# A minibinder against a Bacteroidales 7,8-dihydroneopterin aldolase

Let's begin with the starting design, a 78-residue minibinder that lay along an exposed strand of its target, 7,8-dihydroneopterin aldolase from Bacteroidales. Every structure here was computed, and every outcome came from comparing predictions, with nothing measured.

Target sequence: MKCTVEVNGLKIHAFHGALPEERITGNLYSVDLSVQYPFEKALLTDNLDDTVNYARLCEIITTEMLVPSVLLEHVAGRIITAVNKDFPLCSGGKIRIAKTVPPICAVMDSCAVSIEW

Starting binder: GEEEEEEEFLSAPDEYRLEGEPGKPRKATFELESKKGIKMKLEINFSPSMSDEEVARAVTEARRSFYSNFKALLKQLQ

Co-folded model of the target and the binder:
Amino acid sequence: MKCTVEVNGLKIHAFHGALPEERITGNLYSVDLSVQYPFEKALLTDNLDDTVNYARLCEIITTEMLVPSVLLEHVAGRIITAVNKDFPLCSGGKIRIAKTVPPICAVMDSCAVSIEW
Amino acid sequence: GEEEEEEEFLSAPDEYRLEGEPGKPRKATFELESKKGIKMKLEINFSPSMSDEEVARAVTEARRSFYSNFKALLKQLQ
Repeated sequence: MKCTVEVNGLKIHAFHGALPEERITGNLYSVDLSVQYPFEKALLTDNLDDTVNYARLCEIITTEMLVPSVLLEHVAGRIITAVNKDFPLCSGGKIRIAKTVPPICAVMDSCAVSIEW
Repeated sequence: GEEEEEEEFLSAPDEYRLEGEPGKPRKATFELESKKGIKMKLEINFSPSMSDEEVARAVTEARRSFYSNFKALLKQLQ
């Protein structure tokens, strides 16, 4: 049996991208993250250290999103790497990072990158 | 390495879906999956004011970079 811990709709203002406006003004991002973890370990102990901690996932997302990258794929990769480092027993997960672009200056309204590992 | 040692993807790099009509919201979706089961998806919602030619150019550019970016992601996760 597997447990899934989810962070859904975490809103973060961040400064990813190559455009000067993106680095100075930033954009609103929404992050969804789910992490799968073996249930058997949680059954043996009643200890937060033996499960995926929701608060720690939020901290990882926030920390990495505050470090600008040109590509959303690169930010997502850093988050995945940090999750796997902190929770080496996780069996996989999914991350989605979505950016809303101001409509007056853009050829696109929004874009999103999702990675399932 | 041998010349036959190539990374094979379960879906082709040029595989994408374009939905919608001119003057309305249009959406492009690109998907790739590695042999190891890592999946990446890119979704772009285009402004309704874009011409068909502008959307076609954006899709062509996004398709090319998406493949390159997926390979970079796979390297980053190793």

The binder's third strand ran antiparallel to the target's last strand, with Lys39, Lys41, Glu43 and Asn45 making backbone hydrogen bonds along the stretch from target Glu116 to Asp109. Binder Met40 rested on target Glu73, Val113 and Ile115. Alongside, the binder's helix brought Leu73, Gln76 and Leu77 against target Ile115, Gly77 and Ile80, respectively.

## 1. K41E/L77I

We start with one substitution in the strand and one in the helix. Binder Lys41 had paired with and leaned on target Ser114, while binder Leu77 touched target Ile80.

Together they gave a predicted gain, and this variant became the current lead. Glu41 kept only the backbone bond. Ile77 reached target Gly77 as well as Ile80, and binder Ile38 settled against target Trp117. Closer packing may have helped, though this comparison could not divide the credit.

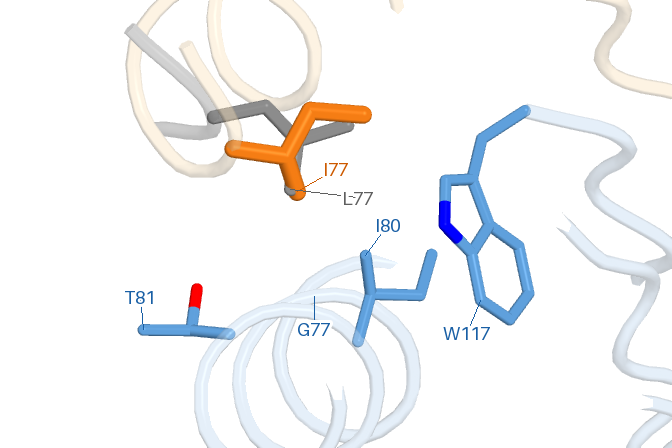
L77I beside target Gly77, Ile80, Thr81 and Trp117, with the old side chain gray, the new one orange and the target blue. Dashes in these pictures mark polar contacts in a single prediction; a bond that most other predictions lack is treated as absent in the text.

## 2. I38V/E43S

Binder Ile38 lay on target Trp117, and binder Glu43 formed a salt bridge with target Arg96 and a backbone bond with Ala112.

The prediction hardly moved, so the lead stayed. Val38 still met Trp117, and Ser43 kept the backbone bond without the salt bridge. That charge pair appeared dispensable, at least in this combination.

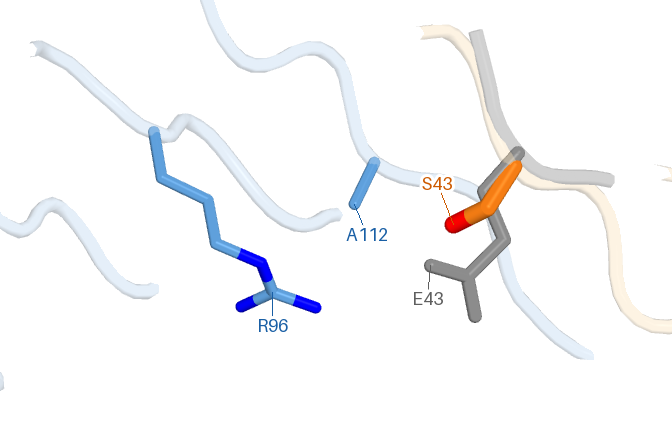
E43S with target Arg96 and Ala112.

## 3. I77L

Here binder Ile77, which touched target Gly77 and Ile80, went back to leucine.

The result was a predicted tie, and isoleucine was retained. Leu77 contacted only Ile80. Either isomer seemed to suit this hydrophobic spot, so the earlier gain was hard to attribute to isoleucine alone.

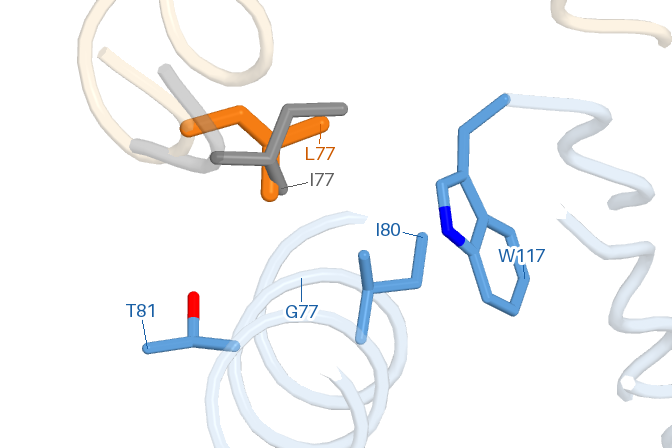
I77L near target Gly77, Ile80, Thr81 and Trp117.

## 4. E41K/I44Q

Binder Glu41 was paired through its backbone with target Ser114, while binder Ile44 only grazed target Ser110 and Cys111.

A predicted gain made this the current lead. The restored Lys41 held the same backbone bond, Gln44 lay against target Met108, and binder Asn69 slipped off target Glu73. Glutamine's longer reach may have suited Met108, but neither substitution was tested alone.

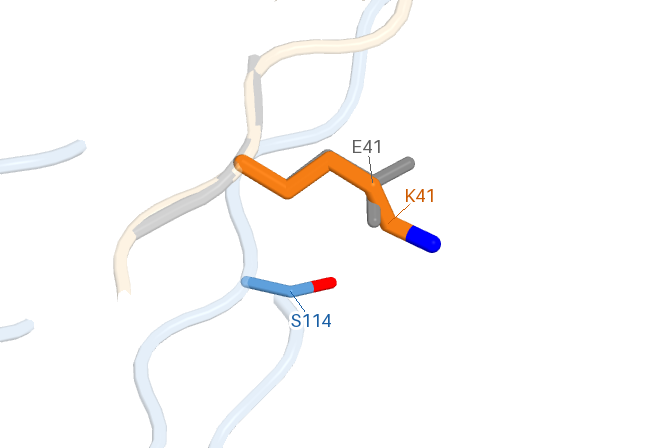
E41K opposite target Ser114.

## 5. S47K

Now look at the loop after the binder's strand, where Ser47 brushed target Met108 and Asp109.

Lysine left predicted binding essentially unchanged and was not kept. It hydrogen-bonded to the backbone of target Pro103 and lay across that residue, Val107, Met108 and Asp109. Why did that bring no benefit? Perhaps the cost of ordering a flexible side chain offset the new contacts.

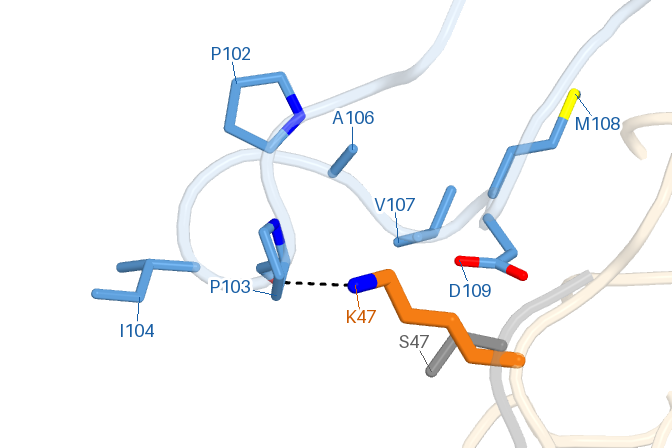
S47K beside the target segment from Pro102 to Asp109.

## 6. F46R

Next door, binder Phe46 rested against target Met108.

With arginine there, the prediction showed neither gain nor loss, and the lead stood. Arg46 gave up that packing for a salt bridge with target Asp109, apparently an even trade.

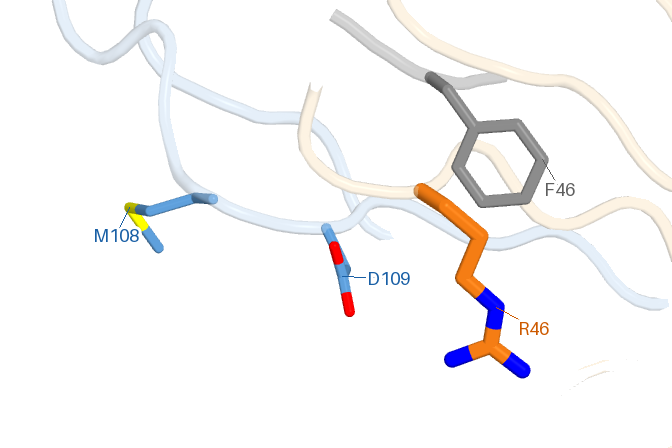
F46R with target Met108 and Asp109.

## 7. I38L

Back at the other end of the strand, binder Ile38, sitting on target Trp117, became leucine.

This produced a large predicted loss, and it was dropped. Leu38 still touched Trp117, but the helix contacts shifted: binder Gln76 traded its hydrogen bond to the backbone of target His74 for one to Thr81, and binder Ile77 left target Gly77. Recall that valine was tolerated. Valine and isoleucine both branch at the beta carbon and favor strands, so that shape may have mattered more than hydrophobicity alone.

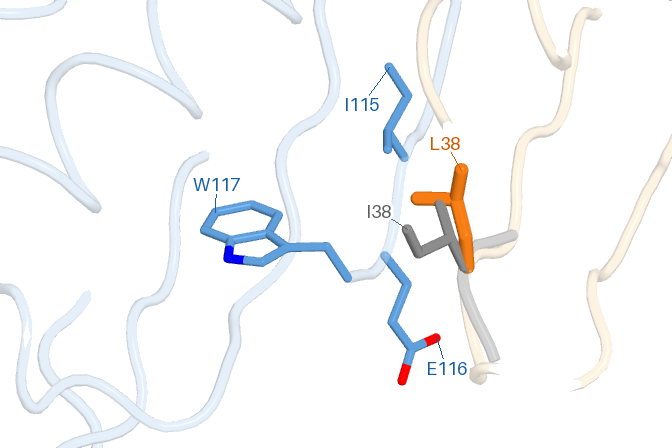
I38L near target Ile115, Glu116 and Trp117.

## 8. L42K

Binder Leu42 made only glancing contact with target Cys111, Ala112 and Val113.

Lysine brought a predicted loss, so leucine stayed. Yet Lys42 formed a salt bridge with target Glu73 and touched Val113, and binder Asn69 gained a hydrogen bond to Glu73. Placing a charge in fairly hydrophobic surroundings may have cost more than those contacts repaid.

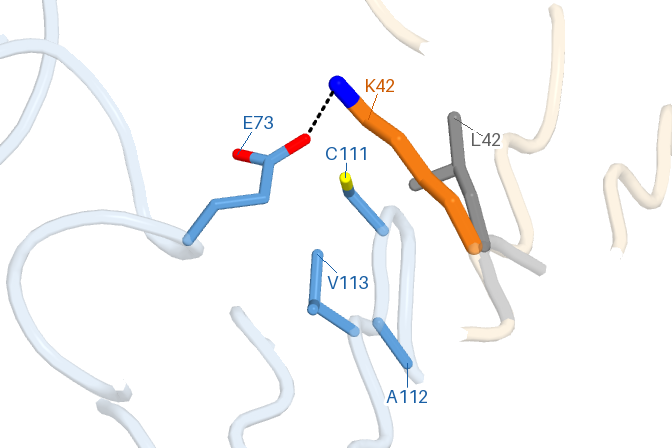
L42K among target Glu73, Cys111, Ala112 and Val113.

## 9. K39H/K41E

Both of these binder lysines made backbone bonds, Lys39 with target Glu116 and Lys41 with target Ser114. Lys39 also lay along Glu116.

The predicted loss was large, and the pair was discarded. Both backbone bonds survived, but His39 no longer packed on Glu116, and binder Asn69 returned to target Glu73. Losing positive charge near an acidic residue was a plausible cause. Still, Glu41 had belonged to an earlier lead, so any harm from it probably depended on its neighbors.

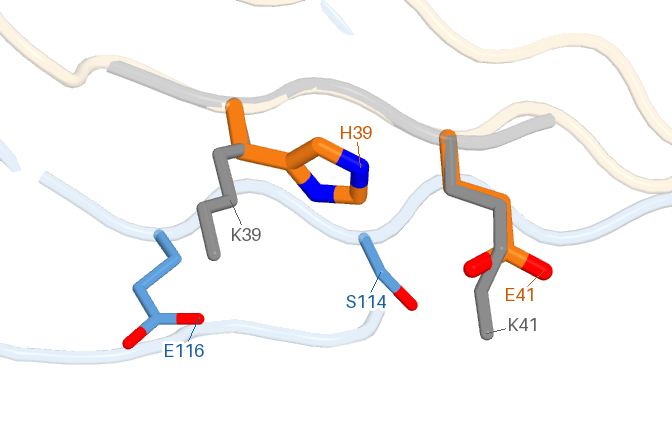
K39H/K41E across from target Ser114 and Glu116.

## 10. M50A

In the binder's loop, Met50 leaned on target Val107.

Trimming it to alanine gave a predicted gain and a new current lead. Ala50 still touched Val107, and now binder Phe46 and Glu54 did too. Notice that this substitution came alone, so the credit was its own. The smaller side chain probably let its neighbors close around the valine.

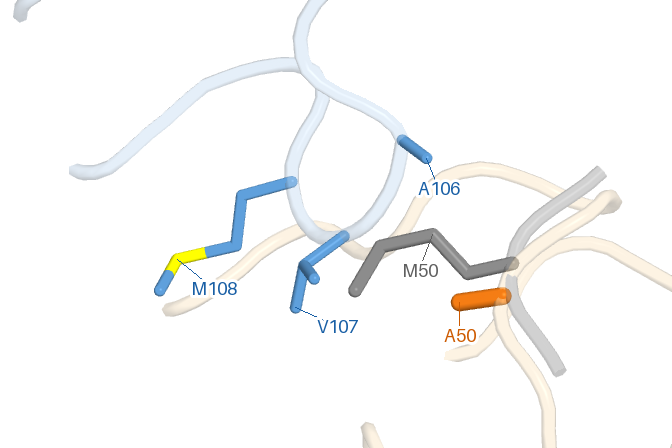
M50A beside target Ala106, Val107 and Met108.

## 11. E43L/Q76K

Binder Glu43 held its salt bridge to target Arg96. Binder Gln76 hydrogen-bonded to the backbone of target His74 and touched His74 and Gly77.

This combination came out as a predicted loss and was set aside. Leu43 kept its backbone bond to target Ala112 but lost the salt bridge. Lys76 lost the hydrogen bond and extended its packing to target Arg78, bringing like charges together. Since serine had been tolerated at 43, the missing salt bridge seemed an incomplete explanation, though either substitution could have been responsible.

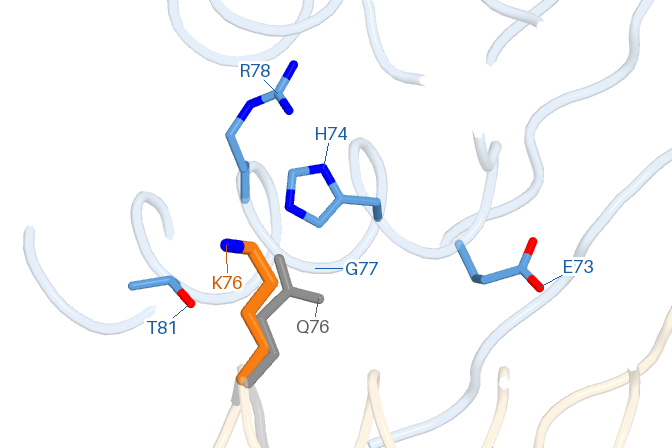
Q76K among target Glu73, His74, Gly77, Arg78 and Thr81.

## 12. N45A/L73F

Binder Asn45 made backbone bonds with target Asp109 and Ser110, plus a side-chain bond to Ser110. Binder Leu73 rested on target Ile115.

No real change was predicted, and the lead remained. Ala45 preserved the backbone bonds alone. Phe73 spread over target Glu73, Gly77, Ile80 and Ile115, while binder Ile77 lost Ile80. The ring may simply have taken over packing from its neighbor.

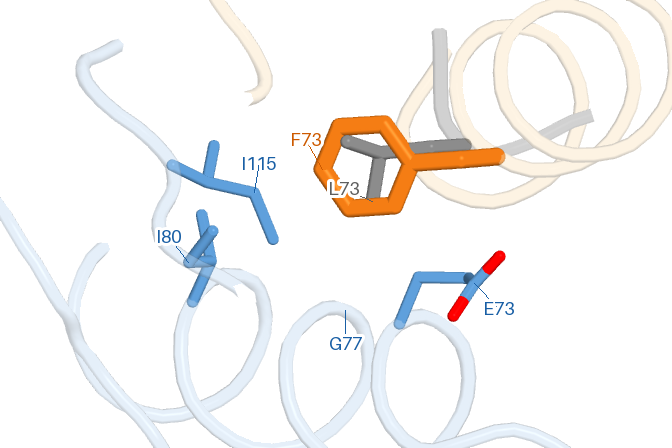
L73F with target Glu73, Gly77, Ile80 and Ile115.

## 13. Q44E/I77W

Binder Gln44 lay against target Met108, and binder Ile77 against target Gly77 and Ile80.

A large predicted loss ruled this variant out. Glu44 still touched Met108, and Trp77 added target Ile115 to its contacts, but binder Gln76 lost both its hydrogen bond to target His74 and its contact with Gly77. The bulky ring may have wedged the helices apart, or the new charge may have sat poorly by methionine.

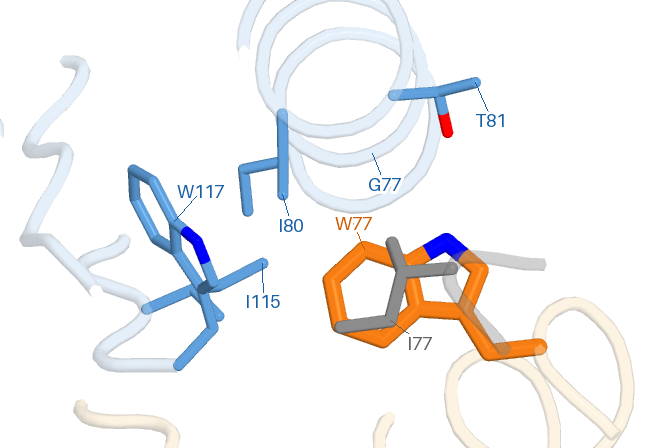
I77W near target Gly77, Ile80, Thr81, Ile115 and Trp117.

## 14. E43K/N45L

Both positions belonged to the paired strand, where binder Glu43 engaged target Arg96 and Ala112, and binder Asn45 engaged target Asp109 and Ser110.

The predicted loss was large, and neither substitution was kept. The complex could not be modelled reliably, so there were no new contacts to interpret. Lysine facing Arg96 would be expected to repel it, and leucine could not replace asparagine's side-chain bond, but these remained guesses.

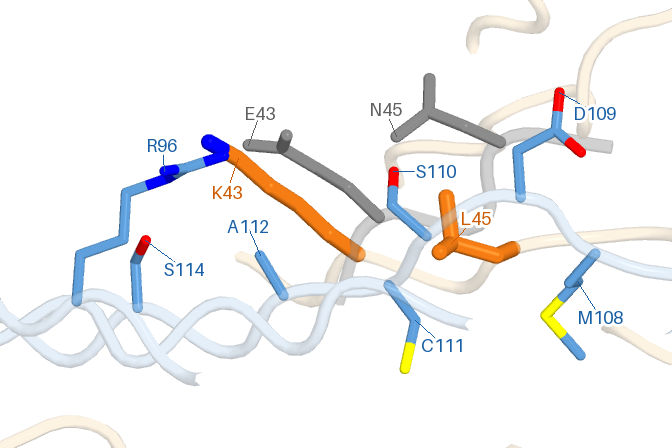
E43K/N45L laid onto the earlier design's pose, with target Arg96, Asp109, Ser110 and Ala112 among the residues drawn.

## 15. N69K

On the binder's helix, Asn69 now only skimmed target Leu71 and Glu73.

Lysine finished level with the lead in the prediction and was not adopted. It packed against both residues without forming a salt bridge, which suggested that added contact here counted for little.

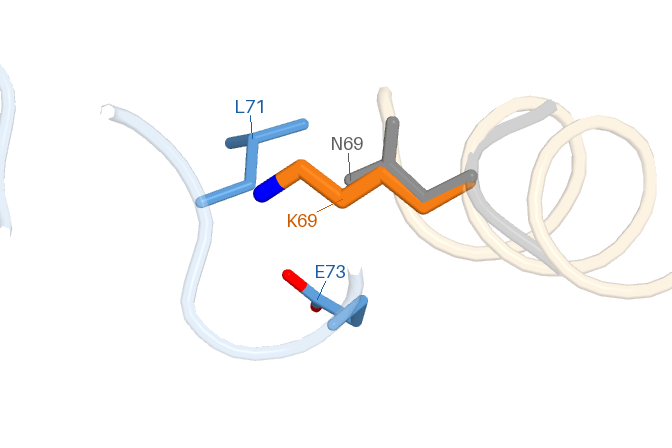
N69K beside target Leu71 and Glu73.

## 16. K39R/E54D

Binder Lys39 paired with and lay along target Glu116, and binder Glu54 touched target Val107.

Predicted binding held steady, as did the lead. Arg39 and Asp54 reproduced the old contacts. Arginine's showing fitted the idea that position 39 favored a long, positive side chain.

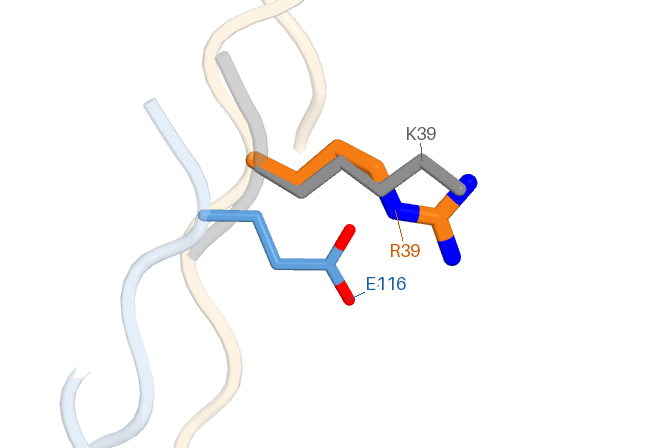
K39R opposite target Glu116.

## 17. S47P/E54Q

In the current lead, binder Ser47 made a backbone bond with target Val107, which binder Glu54 also touched.

The pair made no appreciable predicted difference and was left behind. Proline, lacking an amide hydrogen, lost that bond and packed on target Met108 and Asp109. Gln54 stayed on Val107, while binder Ala50 came off it. This loop seemed able to sit in several comparable ways.

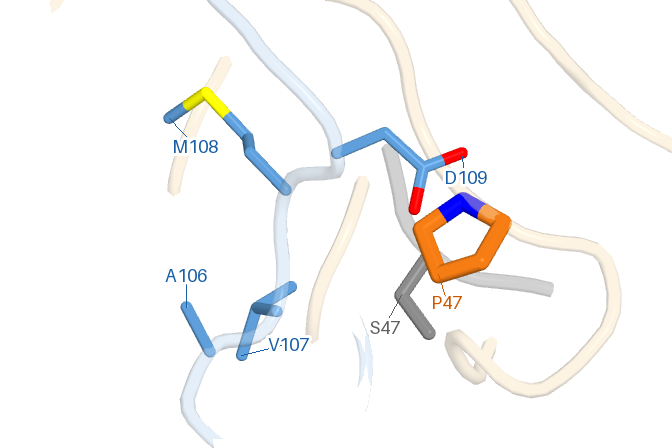
S47P with target Ala106, Val107, Met108 and Asp109.

## 18. L73Y

Binder Leu73, resting on target Ile115, became tyrosine.

The outcome was a large predicted loss, so leucine remained. Tyr73 left Ile115 for target Gly77 and Ile80. Binder Ile77 lost both of those contacts, and binder Gln76 lost Gly77. Phenylalanine had been tolerated alongside N45A, so the likely trouble was the hydroxyl, which added length and polarity in a hydrophobic patch.

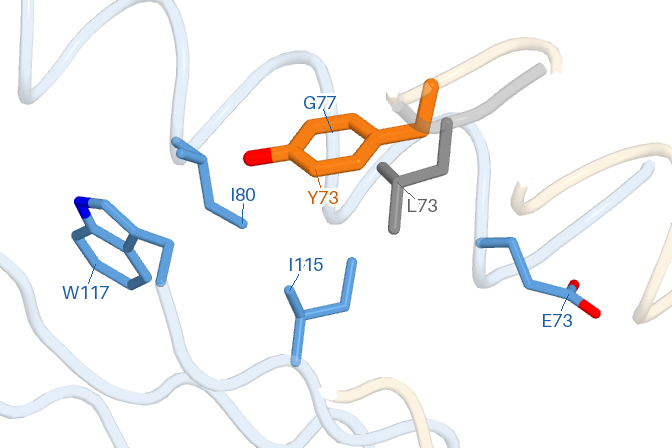
L73Y among target Glu73, Gly77, Ile80, Ile115 and Trp117.

## What this target wants

The best design overall was the lead from variant 10, carrying I44Q/M50A/L77I. It showed a large predicted gain over the start, with a confidently modelled interface.

Final binder: GEEEEEEEFLSAPDEYRLEGEPGKPRKATFELESKKGIKMKLEQNFSPSASDEEVARAVTEARRSFYSNFKALLKQIQ

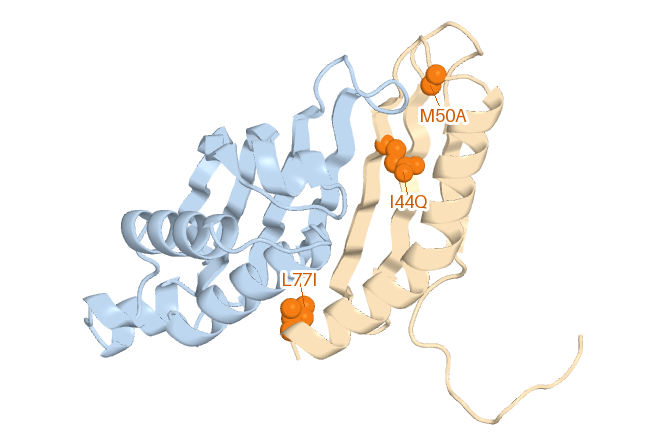
The final complex, with the target pale blue, the binder pale orange and the side chains that differ from the start as orange spheres.

So what should we take away? The predictions favored a binder strand paired with the target through positions 39, 41, 43 and 45. They favored beta-branched isoleucine or valine at binder 38 against target Trp117, and lysine or arginine at 39 against target Glu116. Binder Met40, never varied, covered target Val113 and Ile115. Leucine was preferred over lysine at binder 42, and glutamine served at 44 beside target Met108. A small residue at binder 50 appeared to let Phe46 and Glu54 gather around target Val107.

On the binder's helix, the predictions favored leucine or phenylalanine at 73 against target Ile115, isoleucine or leucine at 77 against target Ile80, and keeping Gln76 bonded to the backbone of target His74.

The clearest things to avoid were leucine at binder 38, tyrosine at 73 and lysine at 42. K39H/K41E, E43L/Q76K, Q44E/I77W and E43K/N45L were disfavored as pairs, with the blame unresolved. Extra contacts and new salt bridges did not by themselves improve the predictions, and the only single substitution that did made a side chain smaller.